A binder at this site has to cover hydrophobic side chains on neighboring helices while also accommodating the acidic residues and the loop arginine around them. The target is a LysR family transcriptional regulator from Gammaproteobacteria, and the binder is a nanobody. All structures and binding effects here come from calculation, not experiment.

Target: MNLTIRQFRAFLAVADLRSFTAASKYLCITQGAVSGLINEMESQMEVSLFDRTSRVVKLSPDGEKFLPAAMRVVEEFQRAENYARDLKEIKKSLVRVVGAPQPIDRKSV

Starting nanobody: QVQLQESGGGLVQAGGSLRLSCAASGNTSIIRRTGWYRQAPGKEREFVAAIYTDGDTYYADSVKGRFTISRDNAKNTVYLQMNSLKPEDTAVYYCASLLVAYWGQGTQVTVSS

The two are predicted to dock like this:
């Protein structure tokens, strides 16, 4: 199984917006690309994450069960990116402020 | 940019009731779905209930008929009314919004037999 952060982000966007078109606008990719990300994710997991038979796209029971895990993945990925960005800023600050290291800021951005 | 704060937990006897609150602050206009989740010791966080801004609600089977999720748009607060509480409802309860992916510290609910 090889799930990607792009698939997780697409999953959360479709769940929140209940529309592949609205999710595509939010993600700045095509609706076909969003559909492809979700279809690939569902194929690898061998479950349906959305019920597409109703007027409104909504999470399936398996989608609801998976949602907390997906939220944690996206949250932790964002935290890692923020930490990486903070490491870069600390390096710049040390170069600009001679001899004065600064502590890493642990707030989310 | 959005902060969610859970409150209303406590110790209650089986058969009792509690109301949890999830107060939102910051850029609350981007919230479309608010969910309640719970985590008992040694278990994964599980879905309890969710509400969309258009009023649609969803419940886990284990809580249907006992729990009611609602929102007060003027206060930017989502409530979880928990009735007929059972010891298996004991957990830390979290609220979260999807695209902000925010988890607070939660509020402890303990149901004694």
């Amino acid at each position: 199984m090889n799930l990607t952060i792009r698939q997780f982000r697409a999953f959360l966007a479709v769940a929140d917006l209940r529309s592949f078109t609205a999710a595509s606008k939010y993600l700045c990719i095509t609706q076909g690309a969003v559909s492809g990300l979700i279809n690939e994710m569902e194929s690898q997991m061998e479950v349906s994450l959305f019920d597409r038979t109703s007027r409104v796209v909504k999470l399936s029971p398996d989608g609801e069960k998976f949602l907390p895990a997906a939220m944690r993945v996206v949250e932790e990925f964002q935290r890692a990116e923020n930490y990486a960005r903070d490491l870069k800023e600390i390096k710049k600050s040390l170069v600009r402020v001679v001899g004065a290291p600064q502590p890493i800021d642990r707030k989310s951005v | 940019q959005v902060q969610l704060q859970e409150s209303g937990g406590g110790l209650v006897q089986a058969g009792g009731s509690l109301r949890l609150s999830c107060a939102a602050s910051g850029n609350t206009s981007i919230i479309r779905r608010t969910g309640w989740y719970r985590q008992a010791p040694g278990k994964e966080r599980e879905f309890v209930a969710a509400i969309y801004t258009d009023g649609d609600t969803y419940y886990a089977d284990s809580v249907k008929g006992r729990f009611t999720i609602s929102r007060d748009n003027a206060k930017n607060t989502v409530y979880l009314q928990m009735n007929s509480l059972k010891p298996e409802d004991t957990a830390v309860y979290y609220c979260a919004s999807l695209l902000v992916a925010y988890w607070g510290q939660g509020t402890q609910v303990t149901v004694s037999s």

Numbering is sequential along each chain, not an antibody scheme. At the start, binder Leu98 in CDR3 sits among target Ala15, Asp16, Leu67 and Met71. In CDR2, binder Tyr52 hydrogen-bonds to the backbone of target Ala15 and rests against target Arg18, which forms salt bridges with binder Asp54 and Asp56.

## Variant 1

Changing Tyr58 to Lys in CDR2, with Ser97 to Arg and Ala101 to Asp in CDR3, lowers predicted affinity. The original residues only graze the target, and none of the new charges finds a salt bridge. Asp101 lies near target Glu75 and Gln78, where the glutamate may repel it. Binder Arg45 gains a salt bridge to target Glu75 and binder Arg33 engages target Asp16, but framework Tyr37 and Phe47 lose their packing against target Pro68 and Glu64. The starting design remains the parent sequence.

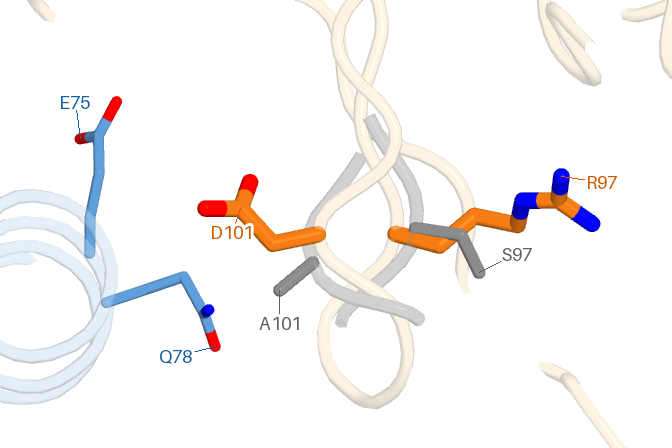
Ala101 to Asp and Ser97 to Arg, with old side chains in gray, new ones in orange, and target Glu75 and Gln78 in blue. Each close-up shows one of several predicted models, with close polar atoms joined by dashes; only those that persist from model to model count as bonds in the text.

## Variant 2

Asp54 to Gln in CDR2, plus Ala96 to Phe and Leu99 to Ile in CDR3, is strongly disfavored by the calculation. No reliable pose emerges, so any explanation rests on the old contacts. Glutamine removes a charge paired with target Arg18, phenylalanine adds bulk near target Met71, and isoleucine reshapes a side chain lying against target Leu12, Ala13, Asp16 and Tyr26. Any of these could contribute.

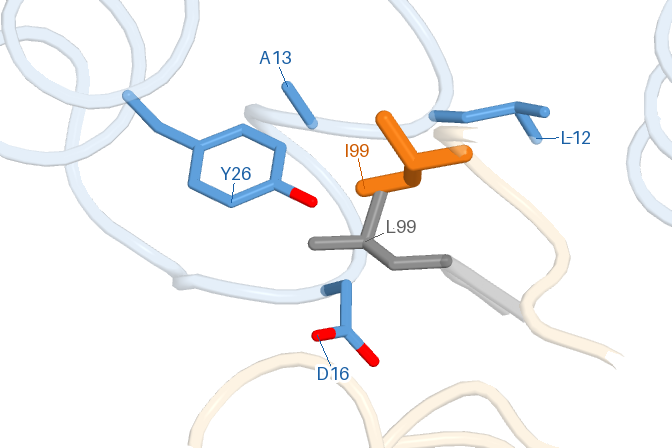
Leu99 to Ile with target Leu12, Ala13, Asp16 and Tyr26.

## Variant 3

With Arg32 to Asn and Arg33 to His in CDR1, alongside Leu99 to Ile, predicted affinity falls sharply. In the parent sequence, Arg32 lies against target Asp16 and Leu17, and Arg33 pairs with target Glu64. The variant gives up both positive charges near these acids while altering CDR3 packing. Its placement is uncertain, and the effects cannot be separated.

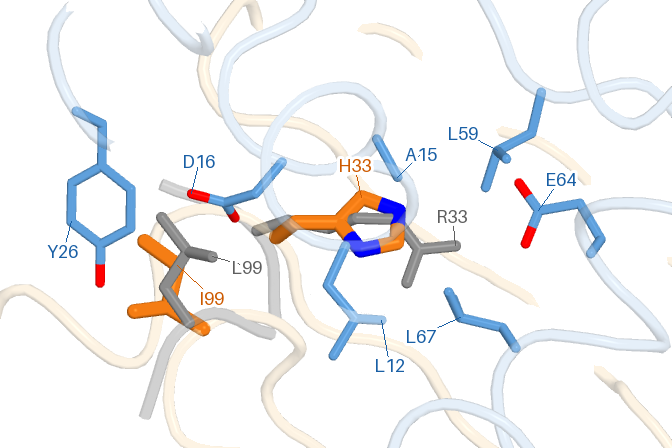
Leu99 to Ile and Arg33 to His, with target residues including Asp16, Tyr26 and Glu64.

## Variant 4

The combination of Arg32 to Val, Tyr52 to Phe, Asp56 to His and Leu98 to Tyr underperforms badly in silico. Phenylalanine lacks the hydroxyl with which tyrosine can bond to the target's Ala15 backbone, and histidine cannot replace an acid opposite target Arg18. Tyrosine may also be too large for the space Leu98 occupies, though there is no dependable pose to check.

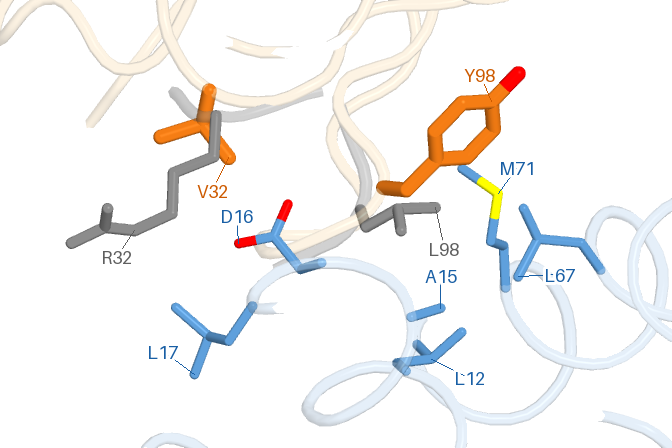
Leu98 to Tyr and Arg32 to Val, overlaid on the parent pose near target Asp16, Leu17, Leu67 and Met71.

## Variant 5

Here the replacements are Tyr52 to Phe, Asp54 to Trp, Asp56 to Tyr and Leu98 to Phe, and predicted affinity is far lower. Both carboxylates that pair with target Arg18 are gone, and the binder has no well-defined position. Aromatic rings can stack on arginine, but here they apparently fail to make up for the combined changes to CDR2 and Leu98.

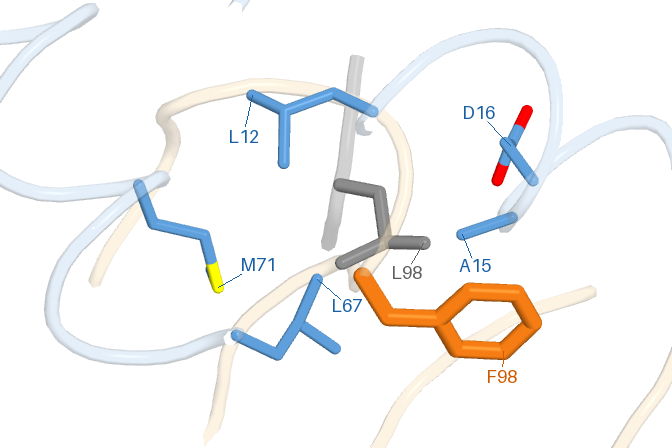
Leu98 to Phe, overlaid on the parent pose among target Leu12, Ala15, Asp16, Leu67 and Met71.

## Variant 6

Pairing Tyr52 to Glu with Ser97 to Phe sends predicted affinity steeply down. An acid near target Arg18 sounds reasonable, but this one costs the ring that rests on the arginine, and a carboxylate cannot donate a hydrogen bond to a backbone carbonyl. Phenylalanine may also crowd CDR3 where serine only brushes target Met71. The modelled complex is too uncertain to settle this.

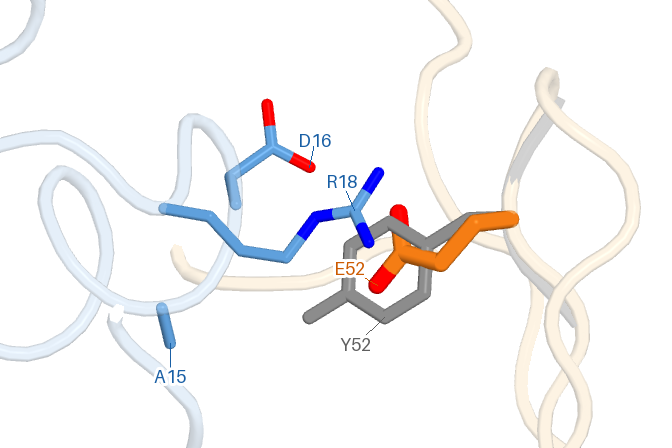
Tyr52 to Glu, overlaid on the parent pose beside target Ala15, Asp16 and Arg18.

## Variant 7

Ile30 to Ser in CDR1, together with Tyr102 to His in CDR3, raises predicted affinity. Position 30 has no consistent target contact before or after, while position 102 goes from none to a light touch on target Glu75. Histidine may suit that acidic neighbor, but such sparse contacts do not really explain the gain. Both replacements enter the parent sequence.

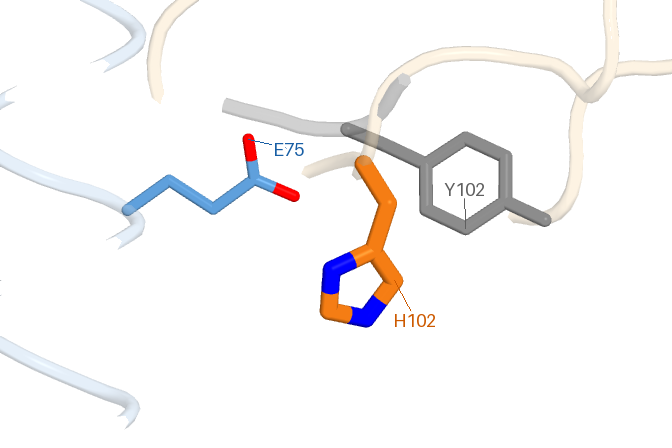
Tyr102 to His beside target Glu75.

## Variant 8

Arg32 to Pro, Arg33 to His, Tyr52 to Phe and Leu98 to Phe together underperform the new parent sequence by a wide margin in silico. No convincing pose is found. The replacements remove the arginine paired with target Glu64 and the hydroxyl near target Ala15, and put a rigid ring where leucine meets target Leu67 and Met71. Proline could also distort CDR1.

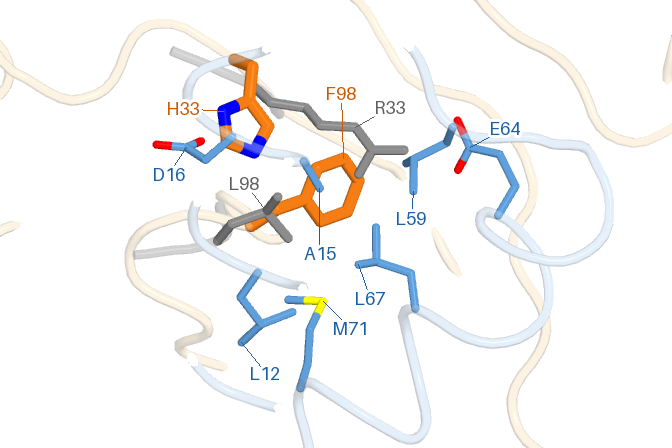
Leu98 to Phe and Arg33 to His, overlaid on the parent pose with target residues including Glu64, Leu67 and Met71.

## Variant 9

After Tyr52 to Lys and Leu98 to Asp, predicted affinity is much lower. The binder cannot be placed reliably, but the old geometry suggests two charge conflicts. Lysine would sit beside target Arg18, and aspartate beside target Asp16. The aspartate would also have to shed water to enter largely hydrophobic surroundings.

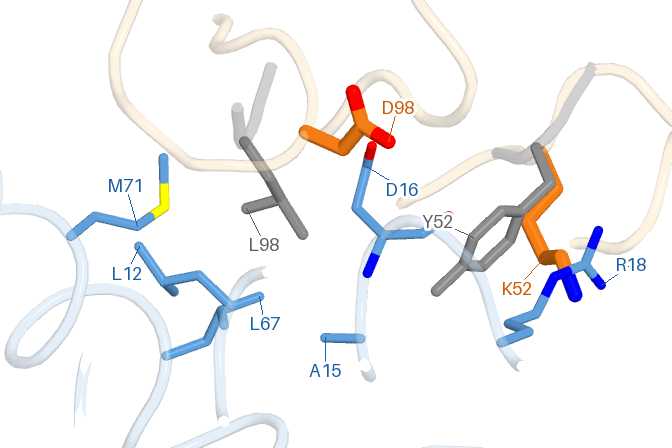
Leu98 to Asp and Tyr52 to Lys, overlaid on the parent pose near target Asp16, Arg18, Leu67 and Met71.

## Variant 10

This variant carries Tyr52 to Lys, Asp54 to Asn, Tyr58 to Trp and Leu99 to Met, and the calculation heavily disfavors it. CDR2 gains a positive charge and loses a negative one, plausibly making it a poorer host for target Arg18. Without a trustworthy pose, little can be said about tryptophan near target Glu64 or methionine near target Tyr26.

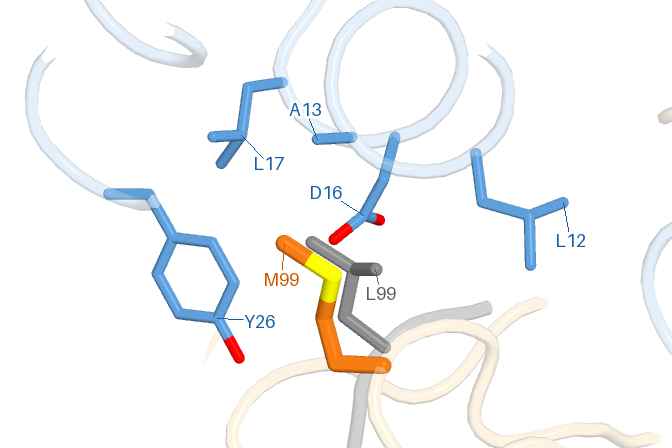
Leu99 to Met with target Leu12, Ala13, Asp16, Leu17 and Tyr26.

## Variant 11

With Thr53 to Asp in CDR2, plus Val100 to Tyr and Ala101 to Pro in CDR3, predicted affinity rises. Where alanine has no lasting contact, Pro101 settles against target Leu12, Met71 and Val74, supplying nonpolar surface and perhaps stiffening the loop. Asp53 comes just within reach of target Arg18, while Tyr100, like the valine, makes no stable contact.

Elsewhere, binder His102 gains a hydrogen bond to target Glu75, and framework Tyr37 and Arg45 meet target Met71 and Pro68, respectively. Binder Leu99 loses its contact with target Leu12. The gain cannot be assigned to one replacement, and all three are carried forward.

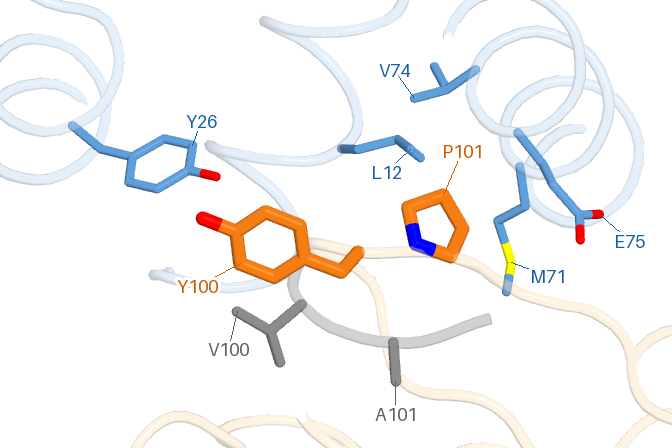
Ala101 to Pro and Val100 to Tyr with target Leu12, Tyr26, Met71, Val74 and Glu75.

## Variant 12

Combining Arg32 to Asn, Arg33 to His, Thr57 to Pro and Leu99 to Val outperforms the parent sequence in silico. Asn32 stays against target Asp16 and adds a hydrogen bond to it, as suits an amide beside an acid. His33 gives up the arginine's salt bridge to target Glu64 and backbone hydrogen bond to target Asp16, and the shorter Val99 only skims target Asp16 and Tyr26.

Position 57 in CDR2 remains out of steady contact, but its neighbor Tyr58 now lies against target Leu59 and Glu64. Binder Pro101 loses its packing with target Leu12. The same CDR1 pair appears in variant 3, so the different outcome presumably reflects the accompanying replacements or the changed parent sequence. All four are kept.

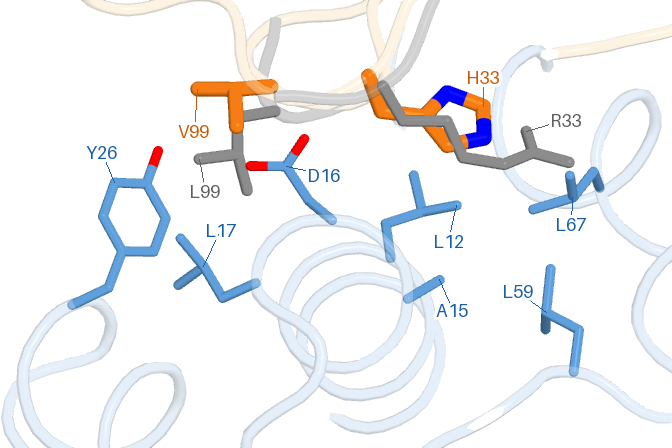
Leu99 to Val and Arg33 to His, with target residues including Asp16, Tyr26, Leu59 and Leu67.

## Variant 13

Tyr52 to Pro with His102 to Tyr brings a large fall in predicted affinity and leaves the pose unresolved. Proline cannot reproduce tyrosine's bond to target Ala15 or its reach across target Asp16 and Arg18. The histidine bonded to target Glu75 is also lost. Since the starting design docks with Tyr102, position 52 is the likelier cause.

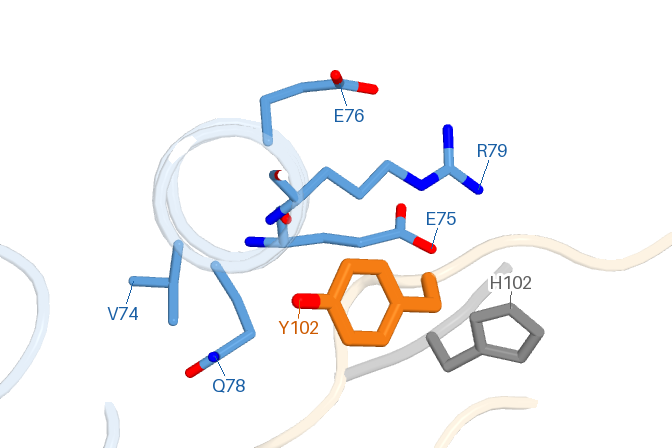
His102 to Tyr, overlaid on the parent pose with target residues including Val74, Glu75 and Arg79.

## Variant 14

Tyr52 to Phe and His102 to Arg are together strongly disfavored by the calculation. The binder adopts a different pose, with Phe52 against target Lys25 and Tyr26 instead of Ala15, Asp16 and Arg18. Arg102 turns the hydrogen bond with target Glu75 into a salt bridge, yet that does not rescue the variant. The Tyr52 hydroxyl may help hold the original pose, although the new arginine could also drive the shift.

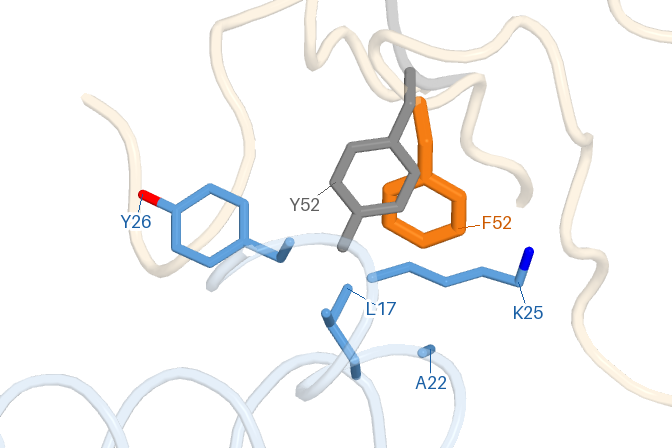
Tyr52 to Phe in the new pose, with target Leu17, Ala22, Lys25 and Tyr26.

## Variant 15

For Tyr52 to His, Tyr58 to Gly and Pro101 to Leu, predicted affinity is far below that of the parent sequence. Histidine can donate a hydrogen bond but may be too short to reach target Ala15. Glycine removes the ring lying on target Leu59 and Glu64, and leucine gives up proline's compact rigidity beside target Met71 and Val74. No clear binding mode remains to distinguish these explanations.

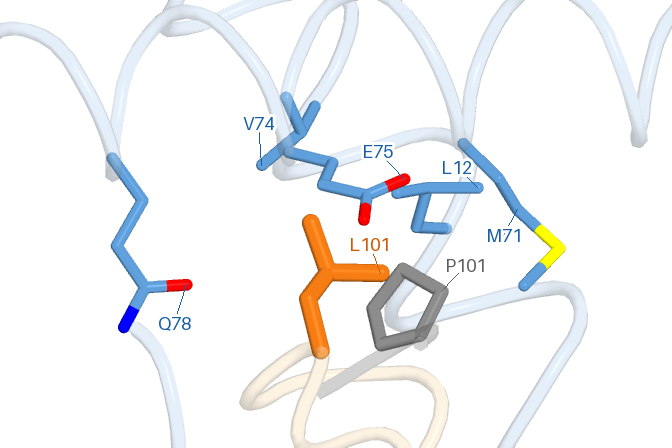
Pro101 to Leu with target Leu12, Met71, Val74, Glu75 and Gln78.

## Variant 16

Ser97 to Asn, Leu98 to Phe and Pro101 to Arg, all in CDR3, lower predicted affinity greatly. CDR2 is unchanged, yet the pose becomes uncertain, suggesting that its polar contacts are not enough alone. All three original residues touch target Met71, the serine only lightly. Phenylalanine may overfill the leucine's space, while arginine brings charge to nonpolar target Met71 and Val74.

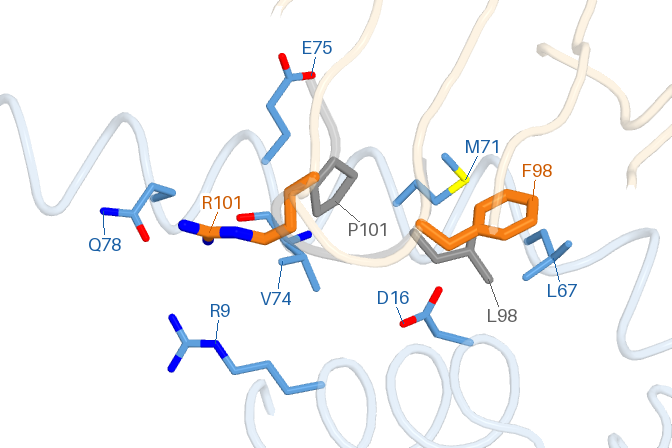
Pro101 to Arg and Leu98 to Phe, overlaid on the parent pose with target residues including Leu67, Met71 and Val74.

## Variant 17

The set Asp54 to Tyr, Leu98 to Glu, Val99 to Asp and His102 to Lys underperforms severely in silico, with no credible pose. It removes a salt bridge to target Arg18 and would put two acids near target Asp16, one in the leucine's hydrophobic seat. Lysine could in principle pair with target Glu75, the histidine's former partner, but any such benefit appears to be outweighed.

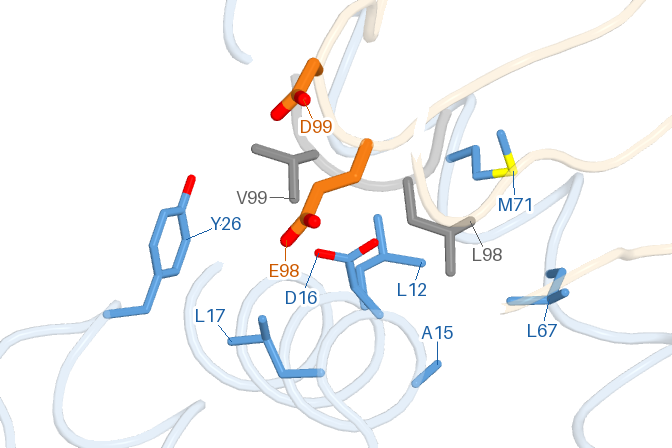
Leu98 to Glu and Val99 to Asp, overlaid on the parent pose near target Asp16, Tyr26, Leu67 and Met71.

## What the predictions favor

Variant 12 is the best design overall, with much higher predicted affinity than the start. It accumulates Ile30 to Ser, Arg32 to Asn, Arg33 to His, Thr53 to Asp, Thr57 to Pro, Leu99 to Val, Val100 to Tyr, Ala101 to Pro and Tyr102 to His.

Final nanobody: QVQLQESGGGLVQAGGSLRLSCAASGNTSSINHTGWYRQAPGKEREFVAAIYDDGDPYYADSVKGRFTISRDNAKNTVYLQMNSLKPEDTAVYYCASLVYPHWGQGTQVTVSS

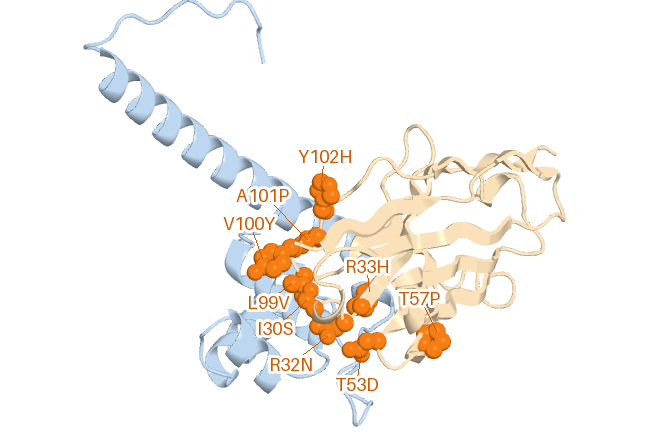
The final complex, with the target in pale blue, the binder in pale orange and side chains that differ from the start as orange spheres.

The predictions favor an acidic CDR2 around target Arg18, which in the final model forms salt bridges with binder Asp53, Asp54 and Asp56. Beside them, Tyr52 supplies both a ring for packing and a hydrogen bond to the target's Ala15 backbone.

On the nonpolar surface, they favor modestly sized aliphatic residues: binder Leu98 against target Ala15, Leu67 and Met71, and binder Pro101 against target Met71 and Val74. Framework Tyr37, Arg45, Phe47 and Trp103 cover the target helix from Glu64 to Glu75, and binder Tyr58 reaches target Leu59. The binder's polar Asn32 and His102 provide hydrogen bonds to target Asp16 and Glu75.

The calculation disfavors every variant that replaces Tyr52, removes the acid at 54 or 56, or puts an aromatic or acidic residue at 98. Those replacements always come with others, so their individual costs are inferred, but they are the first things to avoid against this target.